The starting design was a 68-residue minibinder that laid two helices across the β-strands of its target, a Cupin 2 conserved barrel domain protein from Desulfovibrionaceae. All structures and effects on binding described here were inferred by computation, and none was measured.

Target sequence: MAGERPYFIQRRTVVAETPRLRVAEMTLGPGEHVPLHKHSRASDVFYCLAGRLRLVAGQPGERDGEEAVLAPGESFSVAAGRPHMAVNDGADTCRYLLVQHGETIDYVPLGENEEA

Starting binder sequence: NKKKKYKLFLKLYKELADAFEIAEERGDEENVEKAFQNFLILAKAYAKGDSDEALAEVEKFIEEFKKQ

On the binder's first helix, Leu10 rested on target Val15, and Tyr13 covered target Val15, Val23 and Leu97. Farther along, Phe20 met target Arg20, Leu21 and His101, while Glu24 formed a salt bridge with that same arginine, which lay in a loop. On the second helix, Phe36 leaned against target Leu21 and His101, and Phe39 against target Leu21 and Val23. Binder Leu40 and Ala43 shared target Tyr47, and binder Tyr46 reached target Leu49 and Leu97. This design was the first template, meaning the best design so far, from which each variant was made and against which it was judged.

Phe36→Ile, on the second helix, was predicted to impair binding. The phenylalanine had lain against target Leu21 and His101, but with isoleucine the binder could not be placed reliably, so there were no new contacts to compare. A shorter, branched side chain may lack the reach of a flat ring here. The replacement was dropped.

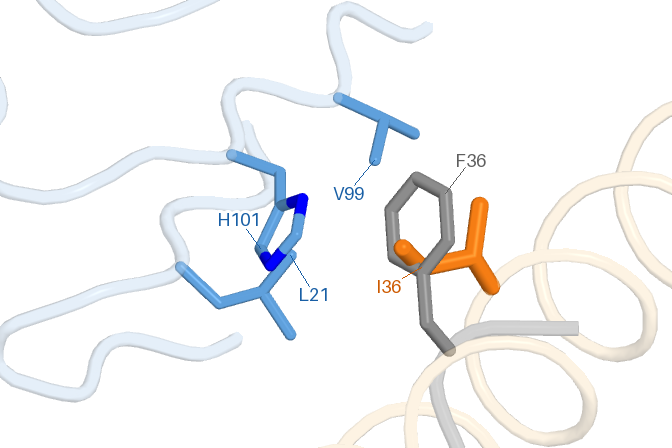
Binder Phe36→Ile beside target Leu21, Val99 and His101, with the old side chain in gray, the new one in orange and target residues in blue. Dashes in these pictures mark polar contacts in a single prediction; the text counts only contacts that most of the models share.

Tyr13→Leu/Glu24→Asp, both on the first helix, brought a large predicted gain. Leu13 covered the same target residues as the tyrosine, Val15, Val23 and Leu97, with a smaller and wholly nonpolar side chain. Asp24 gave up the salt bridge to target Arg20 and hydrogen-bonded to target His101. Elsewhere, binder Phe9, Lys14 and Glu21 picked up target Leu49, Val15 and Thr18, respectively, while binder Phe36 left target Leu21. Leucine may have fitted the hydrophobic patch more comfortably, but the two replacements arrived together and neither can take the credit alone. This variant became the template.

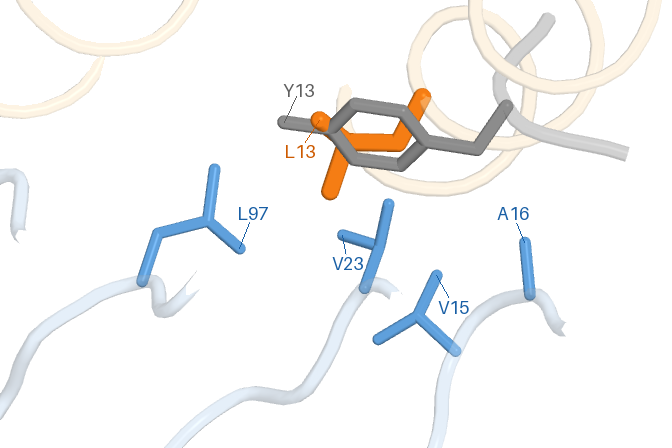
Binder Tyr13→Leu with target Val15, Ala16, Val23 and Leu97.

With Ala47→Trp, on the second helix, predicted affinity decreased sharply. The alanine had nestled against target Leu49 and Pro72, whereas the tryptophan lay on Pro72 and Gly73 and no longer engaged Leu49. Binder Phe36 gained target Val45, and binder Lys14 lost target Val15. The indole was probably too large for the space a methyl group had occupied, and alanine was kept.

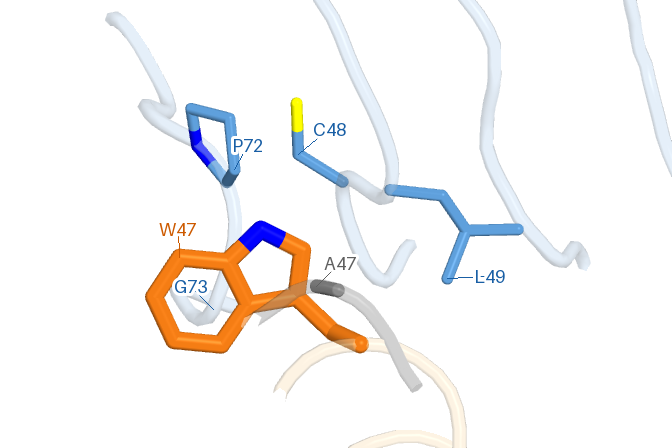
Binder Ala47→Trp near target Cys48, Leu49, Pro72 and Gly73.

Phe9→Arg, early in the first helix, was predicted to be deleterious. The ring had rested on target Leu49, while the arginine found no lasting partner. The binder shifted, and its hydrogen bond to target Glu25 passed from Tyr6 to Tyr46. Among other changes, binder Leu13 lost target Leu97. A charged group was presumably a poor substitute beside a hydrophobic leucine, and the template stood.

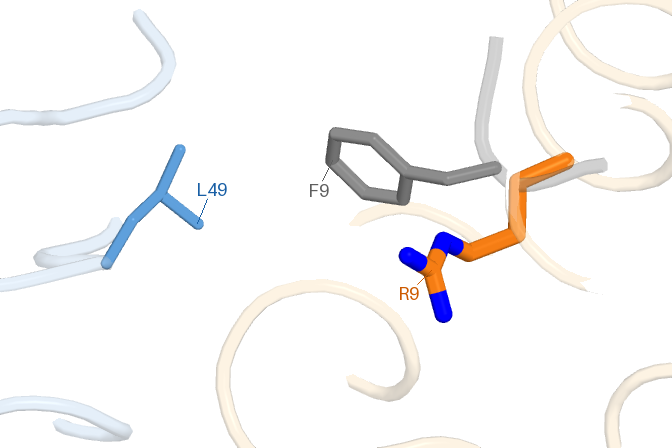
Binder Phe9→Arg next to target Leu49.

Phe39→Met, on the second helix, was predicted to be neutral. In the template, the phenylalanine sat against target Val23, Tyr47 and Val99, whereas the methionine only grazed target Leu21, Val23 and Val99. New contacts from binder Asp24 to target Arg20 and from binder Lys48 to target Gly73 may have offset the looser fit. The position did not seem to require a ring, but with no advantage to methionine, phenylalanine stayed.

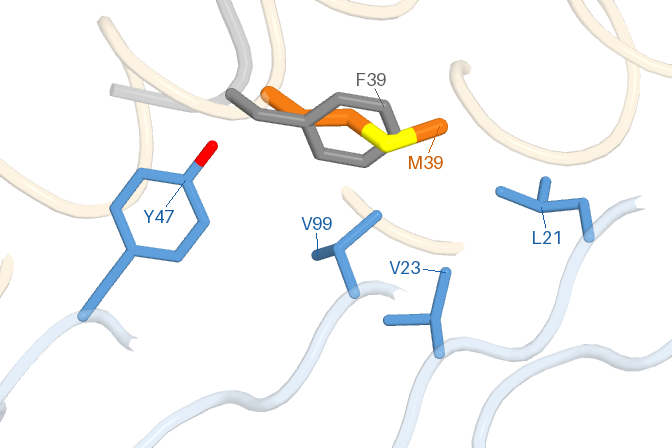
Binder Phe39→Met among target Leu21, Val23, Tyr47 and Val99.

Ala43→Leu, one turn along the same helix, produced a large predicted loss. The alanine had touched only target Tyr47, and the leucine added target Leu97 and Val99. Yet the binder moved, and its Phe9 and Ala47 both lost target Leu49, while its Phe39 lost target Val99. A side chain can gain contacts at its neighbours' expense. Alanine, which was retained, probably let the helix lie close to the strands.

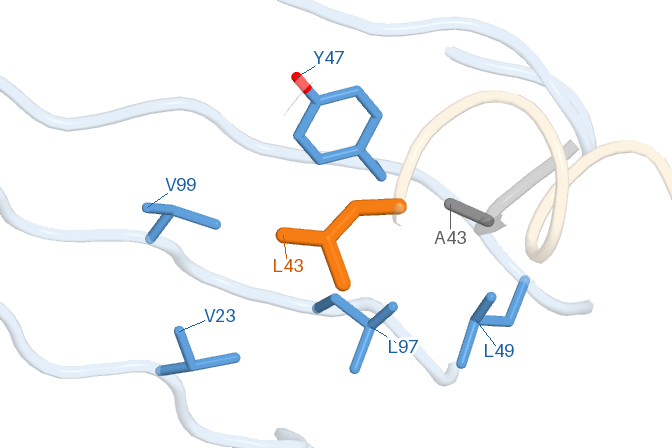
Binder Ala43→Leu facing target Val23, Tyr47, Leu49, Leu97 and Val99.

Predicted affinity decreased with Tyr46→Phe, on the second helix. Both rings lay on target Leu49, so the local contact did not explain the result. Removing the hydroxyl did alter how the binder sat: its Phe9 moved from target Leu49 to Leu97, its Leu13 and Lys14 each lost a partner, and its Ala17 and Phe20 met target Ala16 and Thr18, respectively. The template kept its tyrosine.

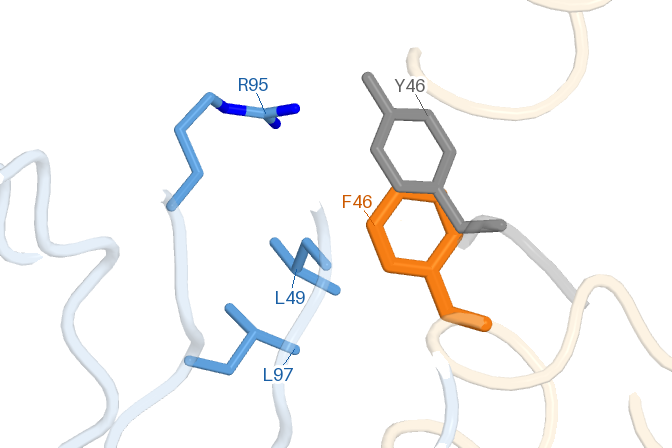
Binder Tyr46→Phe alongside target Leu49, Arg95 and Leu97.

Leu40→Ile, also on the second helix, was predicted to be damaging. Leucine had sat firmly on target Tyr47, which isoleucine merely brushed. Binder Lys44 took up contact with that tyrosine, but binder Phe9 and Ala47 lost target Leu49, and binder Phe39 lost target Val99. The two isomers are similarly hydrophobic, so shape was the likely cause, with isoleucine's branch lying nearer the backbone. Leucine remained.

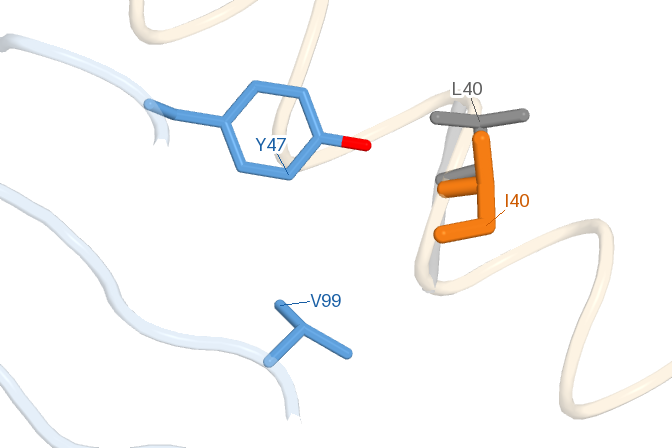
Binder Leu40→Ile with target Tyr47 and Val99, the old binder superimposed on the new pose.

Ala17→Leu, in the middle of the first helix, was predicted to impair binding severely. The alanine had lightly touched target Ala16, Thr18, Leu21 and Val23. The leucine pressed on just Ala16 and Thr18, and the binder changed position, exchanging several contacts along its first helix. The alanine's light contacts might have suggested room to spare, but the space was apparently too shallow for leucine. The variant was set aside.

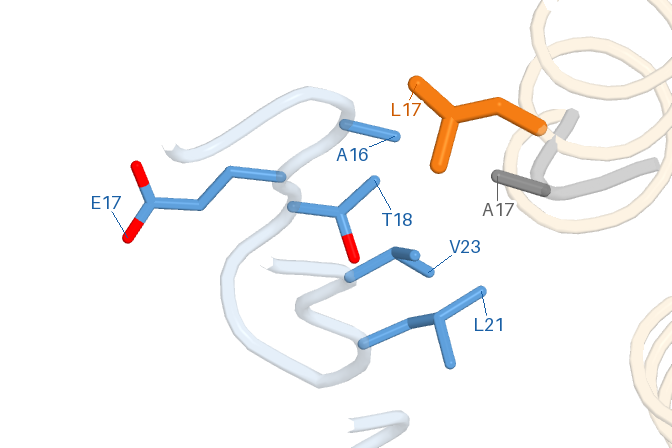
Binder Ala17→Leu opposite target Ala16, Glu17, Thr18, Leu21 and Val23.

Ala47→Ile gave a predicted loss. Isoleucine preserved the alanine's contacts with target Leu49 and Pro72, and binder Tyr46 even gained target Arg95, so the contacts offered no clear explanation. Taken with the heavier penalty for tryptophan, the result suggested that the cost at this second-helix site grew with bulk. The template was unchanged.

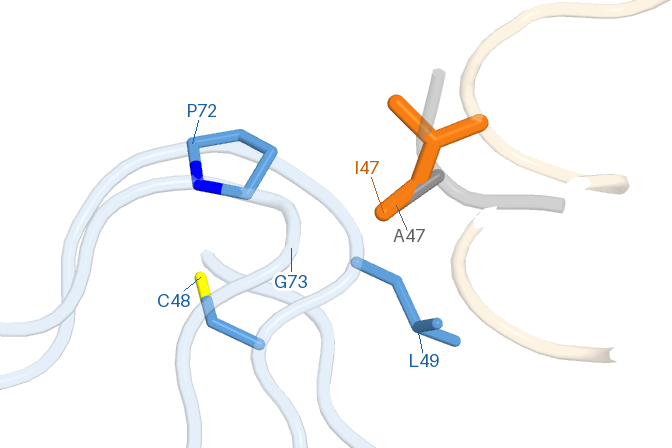
Binder Ala47→Ile beside target Cys48, Leu49, Pro72 and Gly73.

Asp24→Ser/Tyr46→Phe, one replacement on each helix, was predicted to be strongly deleterious. Ser24 touched target Arg20 but lacked the aspartate's hydrogen bond to target His101, and Phe46 kept no stable hold on the target. Binder Phe9 and Ala47 also left target Leu49, although Ala47 formed a backbone hydrogen bond with target Gly73. Because Tyr46→Phe alone had cost less, the serine probably added to the harm, either through the missing hydrogen bond or in combination with Phe46. Neither was carried forward.

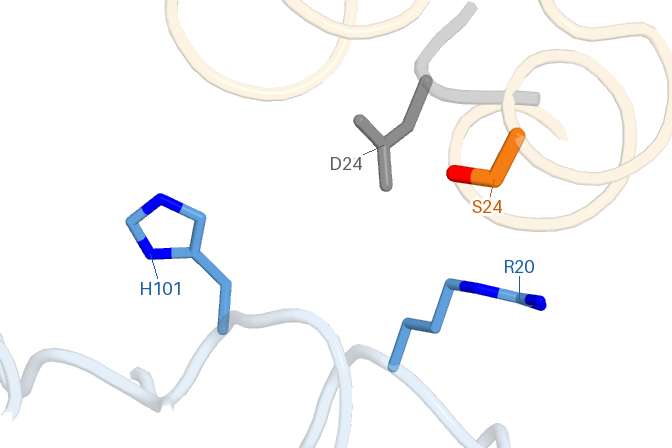
Binder Asp24→Ser near target Arg20 and His101.

For Glu21→Ser/Ala43→Leu, predicted affinity decreased steeply. On the first helix, Glu21 had lain against target Thr18, hydrogen-bonded to it and formed a salt bridge with target Arg20. The short, uncharged serine scarcely reached Thr18. Leu43 spread over target Val23, Tyr47, Leu97 and Val99, and the binder was again displaced. Since Ala43→Leu had caused a large predicted loss by itself, the serine's share could not be judged. Both were discarded.

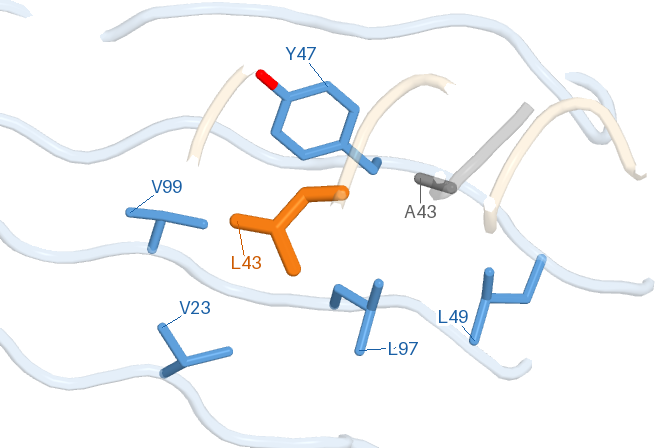
Binder Ala43→Leu, from the double replacement, with target Val23, Tyr47, Leu49, Leu97 and Val99.

Phe20→Tyr, on the first helix, was predicted to improve binding. The tyrosine kept the ring's contacts with target Leu21 and His101, added target Thr18 and Arg20, and hydrogen-bonded to His101. As the binder resettled, its Glu29 formed a salt bridge with target Arg20 and its Leu40 reached target Val45. Binder Phe9 traded target Leu49 for Leu97, while binder Leu13 and Lys14 lost target Leu97 and Val15, respectively. A ring with a polar tip seemed well matched to this partly polar edge of the site, and the variant became the template.

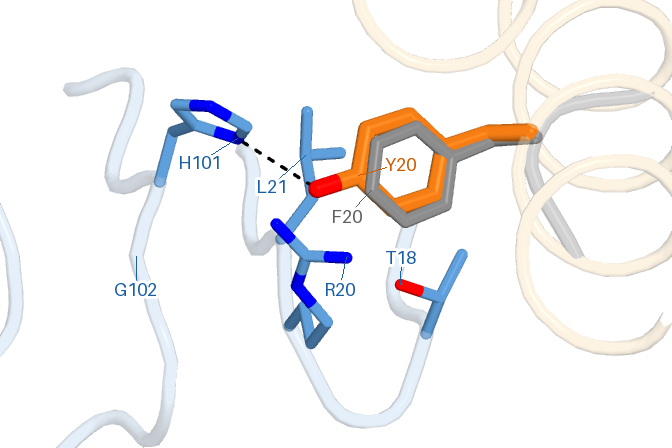
Binder Phe20→Tyr with target Thr18, Arg20, Leu21, His101 and Gly102, the old binder overlaid on the new pose.

A large predicted loss followed Leu13→Lys, on the first helix. The leucine had rested on target Val15, and the lysine variant yielded no trustworthy model of the complex. Tyrosine and leucine had both been accommodated here, so the likely difficulty was placing a charge against a nonpolar surface, where it would have to shed water. Leucine was kept.

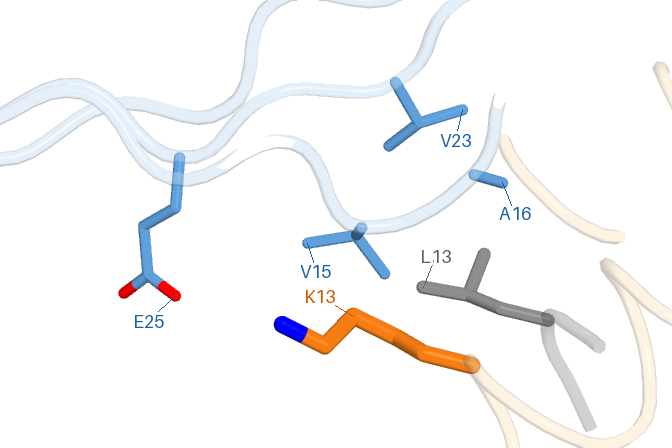
Binder Leu13→Lys facing target Val15, Ala16, Val23 and Glu25.

Phe36→Tyr was predicted to be beneficial. Old and new rings both leaned from the second helix onto target His101, and no new hydrogen bond appeared, leaving the gain unexplained by contacts. Together with the isoleucine result, it suggested that the site preferred an aromatic ring and had room for a hydroxyl. Tyr36 joined the template.

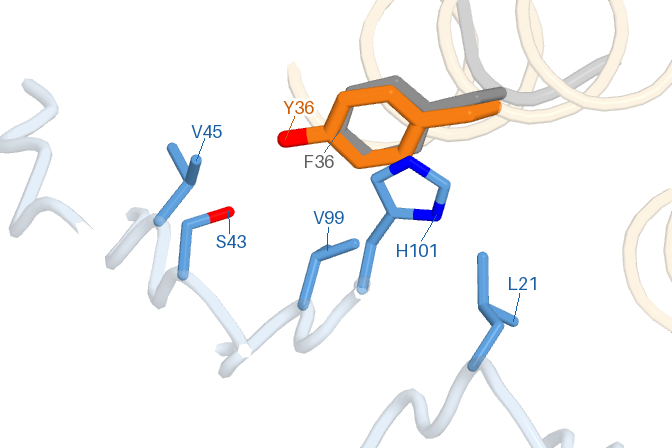
Binder Phe36→Tyr among target Leu21, Ser43, Val45, Val99 and His101.

Glu33→Asp, early in the second helix, left predicted affinity essentially unchanged. The glutamate had only skimmed target His101, and the shorter aspartate, with the same charge, made no persistent contact. So marginal an interaction probably contributed little, and the template retained glutamate.

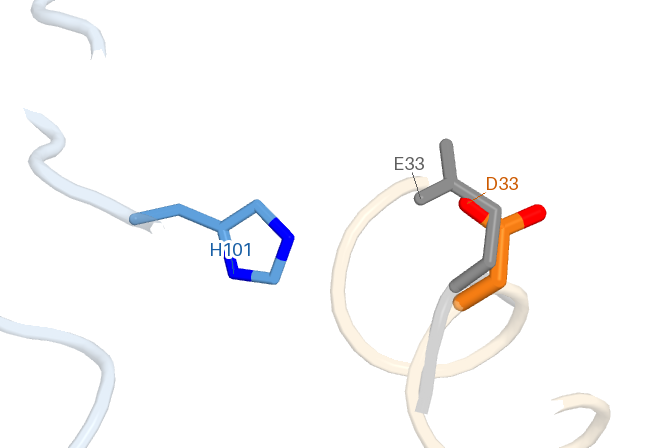
Binder Glu33→Asp near target His101.

Predicted affinity increased with Phe39→Ile. In this template the phenylalanine contacted target Leu21 and Val23, whereas the isoleucine sat on target Leu21 and Val99. Binder Leu13 took over target Val23, binder Glu21 settled on target Thr18, and binder Tyr36 reached target Val99. A compact, branched side chain may have let its neighbours approach while holding more firmly than flexible methionine, though methionine had been tested on an earlier template. The replacement was kept.

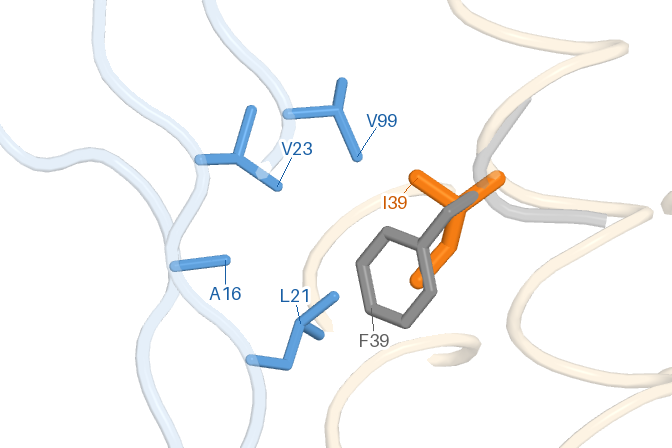
Binder Phe39→Ile with target Ala16, Leu21, Val23 and Val99.

That variant was the best design overall. It carried Tyr13→Leu/Phe20→Tyr/Glu24→Asp/Phe36→Tyr/Phe39→Ile, showed a large predicted gain over the start, and had a confidently modelled interface.

Final binder sequence: NKKKKYKLFLKLLKELADAYEIADERGDEENVEKAYQNILILAKAYAKGDSDEALAEVEKFIEEFKKQ

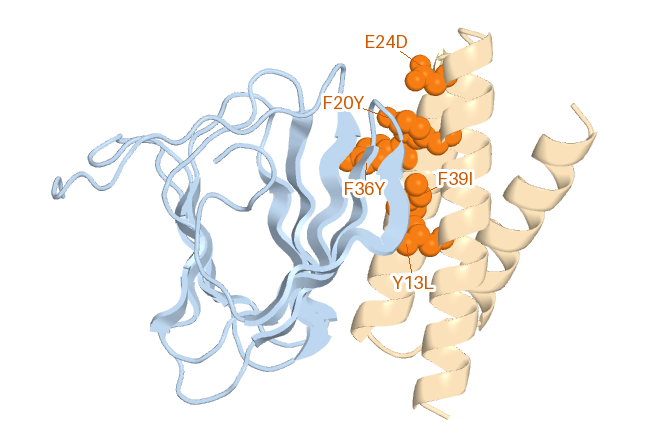
The whole final complex, with the target in pale blue, the binder in pale orange and the side chains that differ from the start as orange spheres.

For this target, the predictions favored medium-sized nonpolar side chains over the hydrophobic strands. In the final model, binder Leu13 covered target Val15, Ala16 and Val23, binder Ile39 met target Leu21 and Val99, and binder Leu40 lay on target Val45, Tyr47 and Val99. Rings flanked this core, with binder Phe9 on target Leu97 and binder Tyr46 on target Leu49.

Around target Arg20 and His101, the predictions favored tyrosines at binder positions 20 and 36, with Tyr20 hydrogen-bonding to both the histidine and the arginine's backbone. Binder Asp24 and Glu29 supplied salt bridges to that arginine, and binder Tyr6 hydrogen-bonded to target Glu25 at the other end, although none of these three was tested alone.

The changes to avoid, by the same predictions, were bulk in place of the binder's alanines at 17, 43 and 47, positive charge at 9 or 13, isoleucine at 36 or 40, and removal of the hydroxyl at 46. Overall, the models favored two helices lying close against the strands, with small residues where space appeared tight and polar groups at the rim.